Antibody Fv variants against a DUF3892 domain-containing protein

The target is a DUF3892 domain-containing protein from Thermaceae: MFGFFSKRDEHVQSEGDRAFLVRVRTTKSGEVVQLRLTKGGEISSSEEGGYYVRKAIVAPKSLDRAVLEIWFDRGYKPKRKEVEGGELVPIREWE

The starting Fv, with its heavy chain (HC) and light chain (LC) each numbered sequentially: VH: EVQLVQSGAEVKKPGSSVKVSCKASGYTFSDSIISWVRQAPGQGLEWMGEIILYYDATYYAQKFQGRVTITADESTSTAYMELSSLRSEDTAVYYCARVDENGGFVLAYWGQGTLVTVSS VL: NFMLTQPHSVSESPGKTVTISCTRSSGDISRSQVQWYQQRPGSAPTTVIYRADERASGVPDRFSGSIDSSSNSASLTISGLKTEDEADYYCQSLDYNLSRNVFGGGTKLTVL

The two are predicted to dock like this:
Amino acid sequence: MFGFFSKRDEHVQSEGDRAFLVRVRTTKSGEVVQLRLTKGGEISSSEEGGYYVRKAIVAPKSLDRAVLEIWFDRGYKPKRKEVEGGELVPIREWE
Amino acid sequence: EVQLVQSGAEVKKPGSSVKVSCKASGYTFSDSIISWVRQAPGQGLEWMGEIILYYDATYYAQKFQGRVTITADESTSTAYMELSSLRSEDTAVYYCARVDENGGFVLAYWGQGTLVTVSS
Amino acid sequence: NFMLTQPHSVSESPGKTVTISCTRSSGDISRSQVQWYQQRPGSAPTTVIYRADERASGVPDRFSGSIDSSSNSASLTISGLKTEDEADYYCQSLDYNLSRNVFGGGTKLTVL
Repeated sequence: MFGFFSKRDEHVQSEGDRAFLVRVRTTKSGEVVQLRLTKGGEISSSEEGGYYVRKAIVAPKSLDRAVLEIWFDRGYKPKRKEVEGGELVPIREWE
Repeated sequence: EVQLVQSGAEVKKPGSSVKVSCKASGYTFSDSIISWVRQAPGQGLEWMGEIILYYDATYYAQKFQGRVTITADESTSTAYMELSSLRSEDTAVYYCARVDENGGFVLAYWGQGTLVTVSS
Repeated sequence: NFMLTQPHSVSESPGKTVTISCTRSSGDISRSQVQWYQQRPGSAPTTVIYRADERASGVPDRFSGSIDSSSNSASLTISGLKTEDEADYYCQSLDYNLSRNVFGGGTKLTVL
């Protein structure tokens, strides 16, 4: 339980060992968009070590825009998360 | 390489309409956003609207709402902008541009521009 | 919604450094994706900076972009100024509340 809690992120849920799920709520309409971020696909290595993803979002119903950025350490642990035009939805609020 | 080639210059009378074409090549047209920007002589850039091809959806700047129609033909990879009820103030160079979503929605590639002259 | 304000013109000598400002009237610019476009006379605009500080492909290192949160502004800086840099420069950002693009008024750079 101790080590298990230290590996969880409030917004970034692991999907197996190759991907993460996140949800973004757009500022204008509040539409929630779920994104699947794959290691080696959307998520790339960084020159400083660790990993980085930038994902542009056009919400399918509202057409709202947002841009998600996540910086990961070398163990794929999120260090910094930013959203322009929206906010990340905490996993405890999913469904 | 990404290219956007626009239709040739046009001279129009007030009250008429103009339809400018923008033929895209070098990328998958249906997965893109095409934006339209105009520039009156000696003036700055003015955003008119855009089409989000993968949702078949359009946004128009409020100033042009009701006068502008943006469409596309995916079979020819061509976007169109039609402006109706033309006035002398609509004399401008009209540009299409491809939006790069991964670059933060930057207008990454521009057409050569189409001069539309509205003369009374 | 907001406006982006640029100086109408700036000038500087070859080899020197010039900074072109882009001030946002409302809302926090530090949360914005700010782009910069160069337009030479008779030509279409081309991208020089995107996402505030990233150079577009083929743009020399002497072009750089930055954000100043205290003045709510973005800046385009051109060092080692060359006569070929003489152009109009436009900043641009997306208004997420209205889902529309906003352009600055443009700045004419003269290289003397």

All structures and binding effects described here are computed rather than measured.

1. For LC R51K/S99G, the predicted call is worse than the starting design. LC R51, in CDR-L2, packs against target R54 despite their like charges, while LC S99, in CDR-L3, grazes target K28, L63 and D64. Lysine keeps the charge without arginine's flat stacking surface, and glycine may loosen its loop. The variant cannot be placed reliably on the target, and either edit could be responsible.

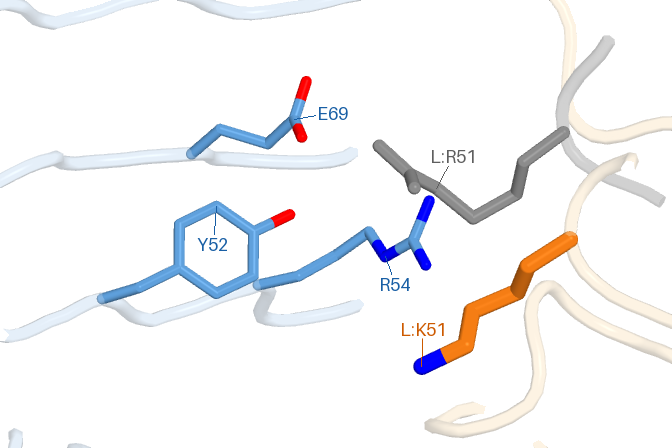
LC R51K near target Y52, R54 and E69, with the old side chain gray, the new one orange and target residues blue. Here and below, any dashes link polar atoms that lie close in one sampled model; the text follows the consensus of the predictions, so the two can differ.

2. If the starting design is edited by LC Q33F, it is predicted to bind less strongly. This CDR-L1 glutamine lies against target E84 and hydrogen-bonds to it through both backbone and side chain. The phenylalanine's placement is uncertain, but its ring cannot supply the side-chain bond and probably makes a poor neighbor for a carboxylate.

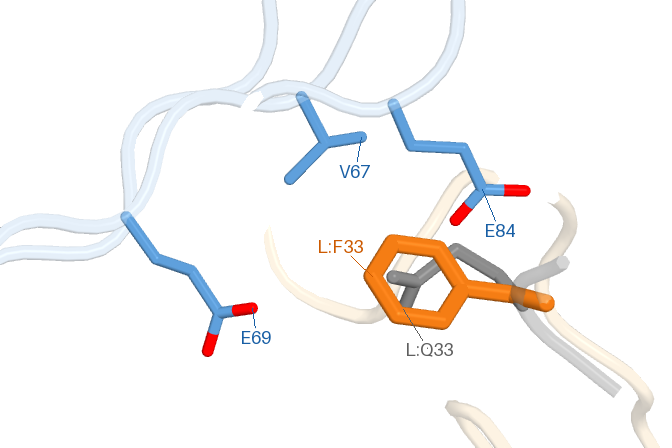
LC Q33F with target V67, E69 and E84.

3. With HC Y55G in place, the binder is predicted to underperform the starting design by a wide margin. The CDR-H2 tyrosine covers target V58, A59 and P60 and hydrogen-bonds to the V58 backbone. Glycine has neither ring nor hydroxyl, which may explain why no dependable binding arrangement emerges.

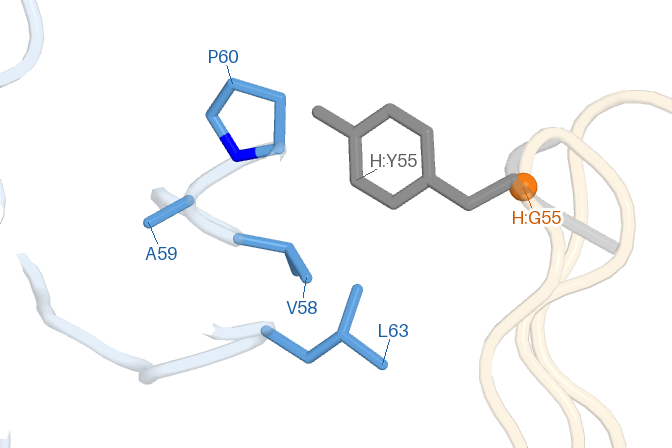
HC Y55G laid onto the earlier design's pose, with target V58, A59, P60 and L63.

4. If LC Y96E/N97M is engineered into CDR-L3, the target is expected to find the binder a much looser partner. LC Y96 rests on target R65, A66, E84 and G85 and hydrogen-bonds to E84, whereas LC N97 only brushes target T27 and K28. The new contacts are unresolved. Trading a ring for a negative charge beside E84 is a plausible cause, although the methionine may contribute.

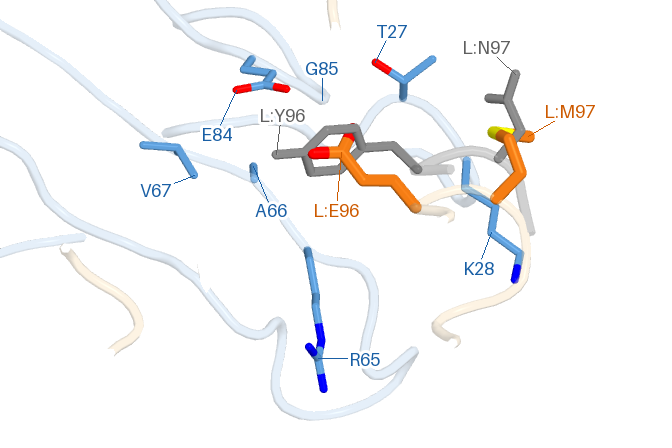
LC Y96E/N97M with target T27, K28, R65, E84 and G85.

5. LC E54Q/Y96G greatly weakens predicted binding. LC E54, in CDR-L2, forms a salt bridge with target R54 that neutral glutamine cannot keep, and glycine strips away the LC Y96 side chain that spans target R65 and E84. No reliable complex emerges, and the cost cannot be divided between the edits.

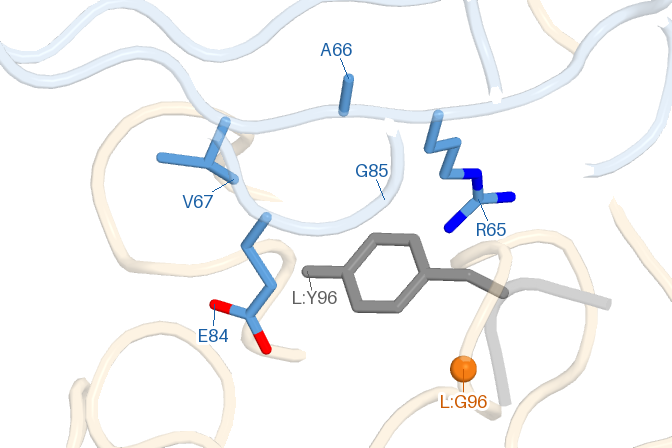
LC Y96G with target R65, A66, V67, E84 and G85.

6. The LC S99N variant's engagement with the target is predicted to intensify. Where serine only skims target K28, L63 and D64, asparagine hydrogen-bonds to the L63 backbone. Its longer amide side chain seems to bridge a gap that the hydroxyl cannot. The edit is carried forward, and this variant becomes the best design so far.

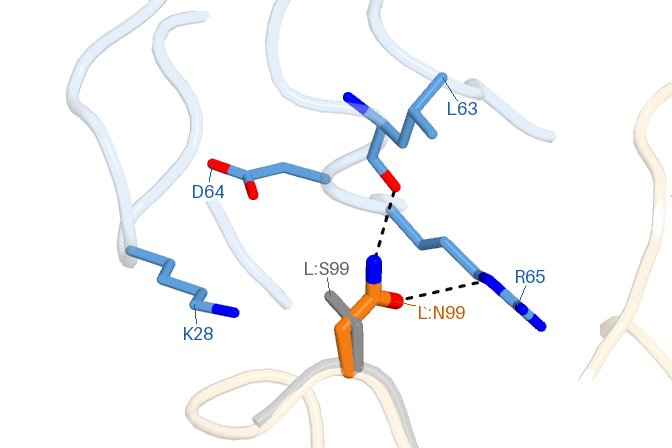
LC S99N with target K28, L63, D64 and R65.

7. For HC Y55K, the predicted call is far worse than the best design so far. The tyrosine packs against target V58 and P60 and bonds to the V58 backbone, while the lysine variant has no well-defined placement. Since glycine also fares badly, this patch appears to favor a broad ring with a positioned hydroxyl, which a flexible, charged chain cannot imitate.

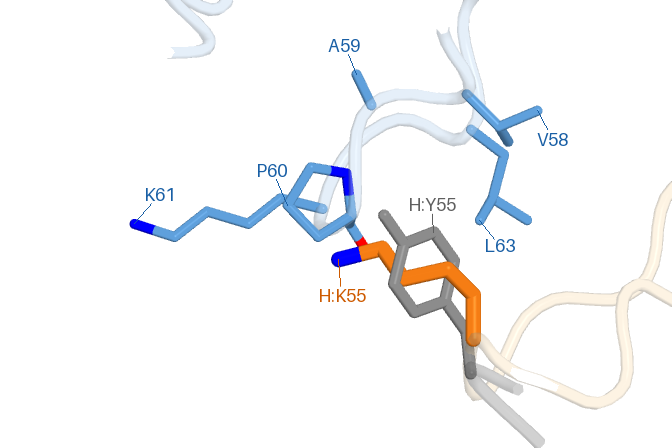
HC Y55K laid onto the earlier design's pose, with target V58, P60, K61 and L63.

8. If the binder is edited by HC A57M, it is expected to bind less strongly. Both alanine and methionine at this CDR-H2 position touch target L63, so the contacts do not explain the decline. The larger side chain finds no additional partner and may simply be harder to accommodate.

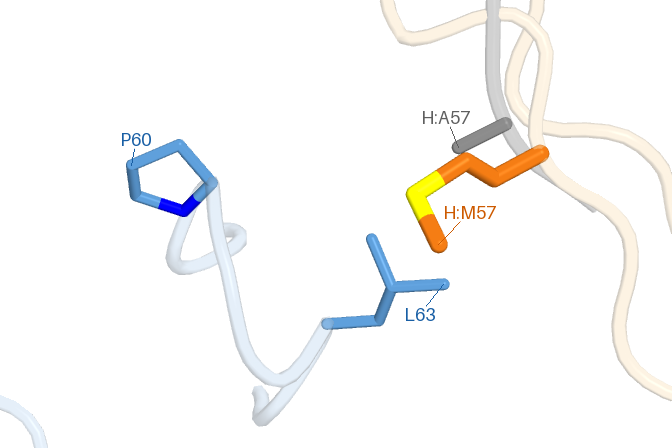
HC A57M with target P60 and L63.

9. With LC R31G/R100E in place, the binder is predicted to outperform the best design so far by a wide margin. The contacts do not show why. LC position 31, in CDR-L1, grazes target E84 before and after, and LC position 100, in CDR-L3, has no lasting target contact with either side chain. LC Y96 even loses its packing against target A66. Making the binder less positive may ease its approach to target K28, R54 and R65, or the loops may settle differently. Both edits are kept, their separate effects unknown.

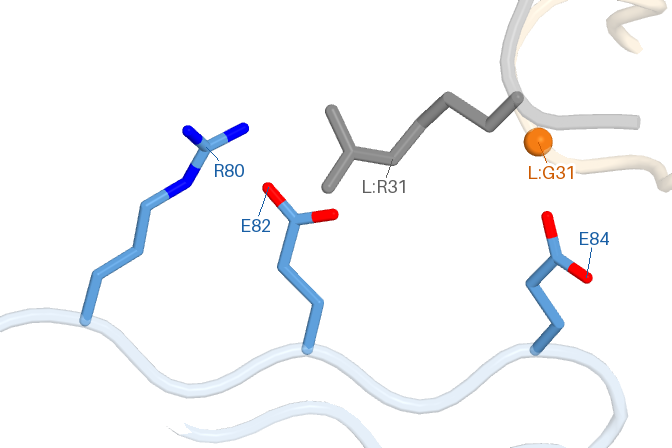
LC R31G with target R80, E82 and E84.

10. If HC F105Y/LC G31N is engineered into the binder, the target is expected to find it a far looser partner. HC F105, in CDR-H3, sits among target A56, V58, R65 and V67, while LC G31 hardly reaches target E84. The variant's binding geometry is uncertain. An added hydroxyl could crowd the largely nonpolar patch or be buried without a partner, but losing glycine's backbone freedom could matter too.

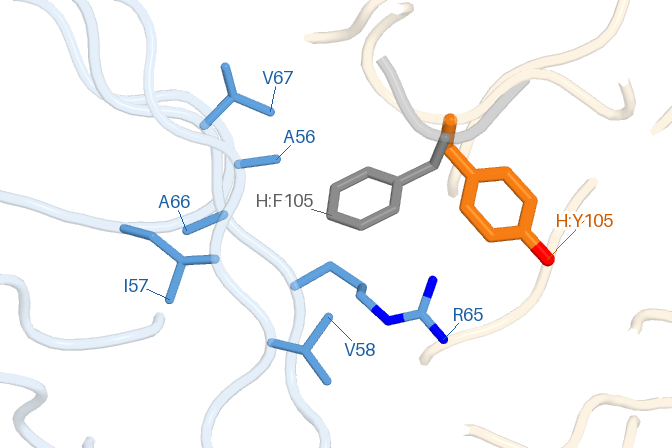
HC F105Y laid onto the earlier design's pose, with target A56, V58, R65 and V67.

11. LC L98G weakens predicted binding. This CDR-L3 position makes only glancing contact with target K28 either way, but nearby LC Y96 loses its hydrogen bond to target E84. The leucine may therefore help hold the loop in a shape that serves its neighbors.

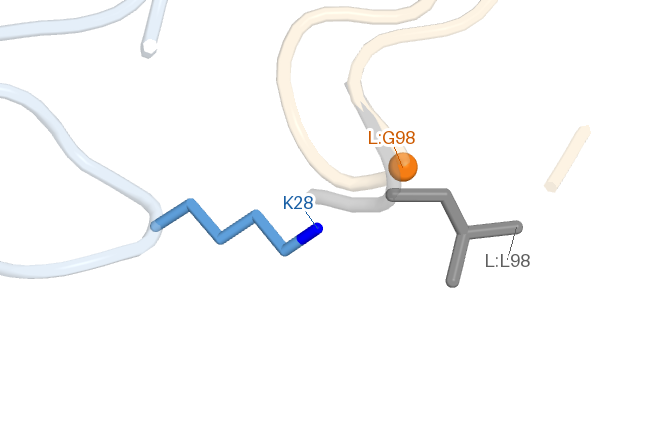
LC L98G with target K28.

12. The HC I52F/LC R51W variant's engagement with the target is predicted to intensify greatly. In the best design so far, HC I52 in CDR-H2 packs only against target L63, whereas phenylalanine also reaches V58 and R65. LC R51 has a salt bridge to target E69 but lies close to the positive target R54. Tryptophan gives up that bridge, removes the like-charge pairing and spreads across target R54, V67, E69 and E84. Elsewhere, HC Y55 gains contact with target L63, HC N102 hydrogen-bonds to the target A56 backbone, and LC E54 regains its salt bridge with target R54. Broad rings seem to suit these strands, though neither edit is tested alone. Both are carried forward.

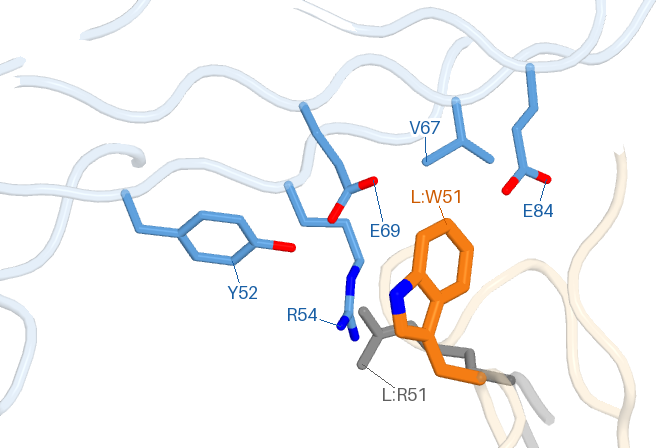
LC R51W with target Y52, R54, V67, E69 and E84.

13. For LC L94N, the predicted call is worse. The CDR-L3 leucine packs against target R65, and asparagine hydrogen-bonds to it instead. Although LC Y96 regains contact with target A66, its hydrogen bond to target E84 disappears, as do the bonds from the LC Q33 backbone to E84 and the LC N99 backbone to R65. The new polar contact apparently comes at the expense of the surrounding network.

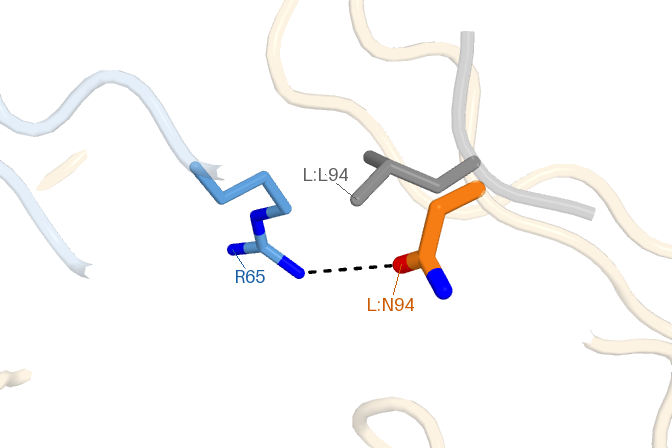
LC L94N with target R65.

14. If the binder is edited by LC W51Q/L94N, it is predicted to bind much less strongly. The edits remove the tryptophan covering target R54, V67, E69 and E84 and the leucine against target R65, leaving no trustworthy bound structure. Because LC L94N alone costs less, the further decline probably reflects glutamine's inability to replace the large ring.

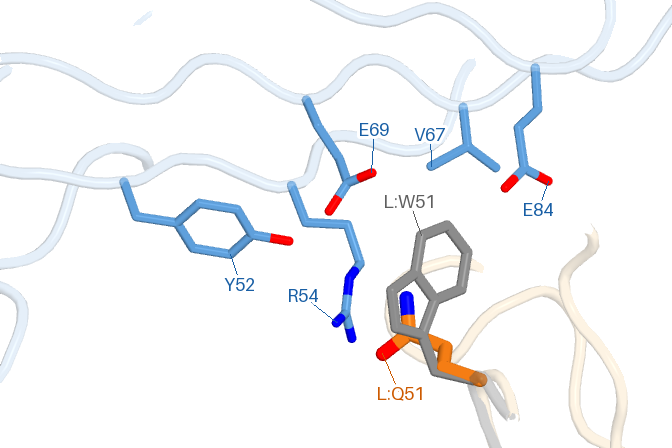
LC W51Q laid onto the earlier design's pose, with target R54, V67, E69 and E84.

15. With LC L94G/N97E in place, the binder is predicted to fall far short of the best design so far. Glycine removes the leucine's packing surface beside target R65, and glutamate adds a charge where asparagine lightly touches target T27 and K28. The new contacts cannot be assigned. The result fits a preference for leucine at LC position 94, but does not isolate it.

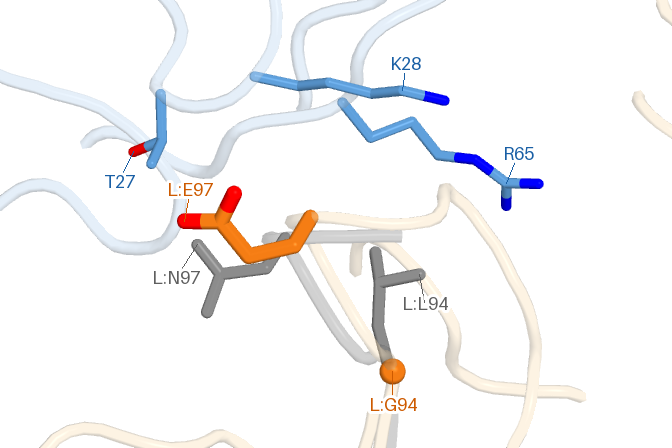
LC L94G/N97E with target T27, K28 and R65.

16. If HC A57S/LC W51R is engineered into the binder, the target is expected to find it a looser partner. Serine retains alanine's contact with target L63. Arginine keeps only target R54 among the tryptophan's partners and brings like charges together again. LC Q33 gains contact with target V67 while HC F105 loses it, and both the HC N102 bond to target A56 and the LC E54 bridge to R54 disappear. These changes suggest the arginine is costly, without excluding an effect of the serine.

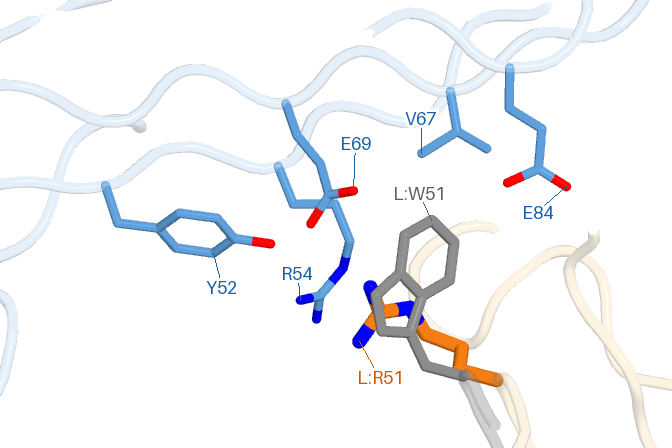
LC W51R with target Y52, R54, V67, E69 and E84.

17. HC Y54W/LC Y96F greatly weakens predicted binding. In CDR-H2, tryptophan packs against target V58, which tyrosine only grazes, and HC E101 gains contact with target A56. LC F96 adds target A66 and V67 to its partners but lacks the hydroxyl that bonds to target E84. The LC Q33 backbone also loses its bond to E84, and LC N99 loses its contact with target D64 and its bond to the target R65 backbone. Extra packing seems not to repay these losses, although the bulky tryptophan could itself be disruptive.

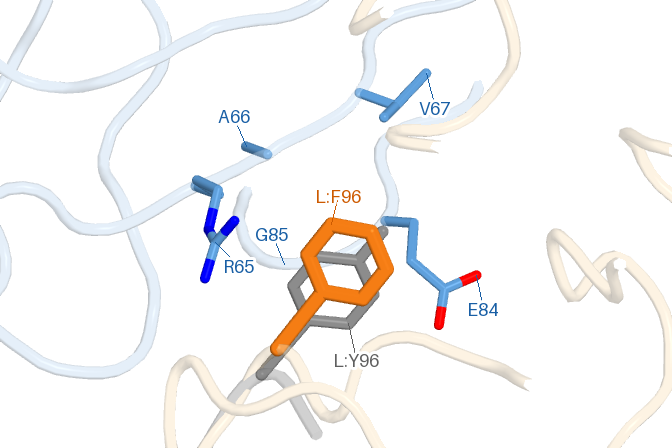
LC Y96F with target R65, A66, V67, E84 and G85.

The best design overall is variant 12, which carries HC I52F and LC R31G/R51W/S99N/R100E. It is predicted to bind far better than the starting design, and its interface is modelled with confidence.

Its sequence is: VH: EVQLVQSGAEVKKPGSSVKVSCKASGYTFSDSIISWVRQAPGQGLEWMGEIFLYYDATYYAQKFQGRVTITADESTSTAYMELSSLRSEDTAVYYCARVDENGGFVLAYWGQGTLVTVSS VL: NFMLTQPHSVSESPGKTVTISCTRSSGDISGSQVQWYQQRPGSAPTTVIYWADERASGVPDRFSGSIDSSSNSASLTISGLKTEDEADYYCQSLDYNLNENVFGGGTKLTVL

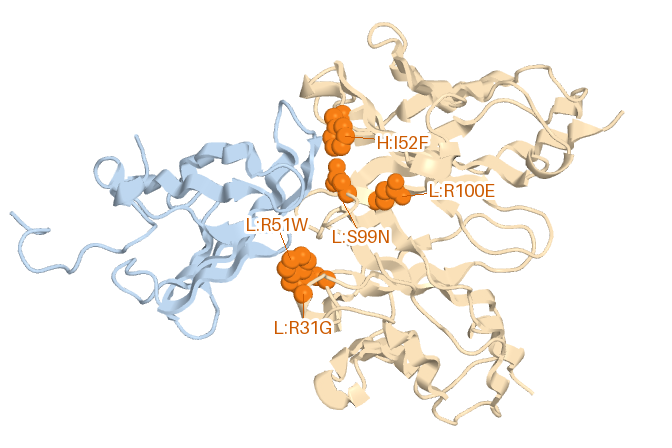
The whole final complex, with the target pale blue, the binder pale orange and the side chains that differ from the start as orange spheres.

Against this target, the predictions favor aromatic side chains laid across the strands. HC F52, Y55 and F105 together cover the patch around target V58, L63 and V67, while LC W51 spans target R54 to E84. LC Y96 supplies both a ring against target R65 and a hydroxyl for E84. Among these, only HC Y55 is tested alone, so the others rest on paired edits and modelled contacts.

Around the rings, the predictions favor well-placed polar groups: glutamine at LC 33 beside target E84, and asparagine at LC 99 reaching the target backbone at L63 and R65. The acidic HC E50 and LC E54 pair with target R65 and R54, respectively. A small alanine is preferred at HC 57, leucines at LC 94 and 98, and the LC G31/E100 combination over the original arginines.

The predictions argue against replacing the central rings with small or charged residues, placing positive charge beside target R54, and introducing glycine at the CDR-L3 positions tried. They also disfavor gaining a local contact at the expense of the hydrogen bonds around target R65 and E84.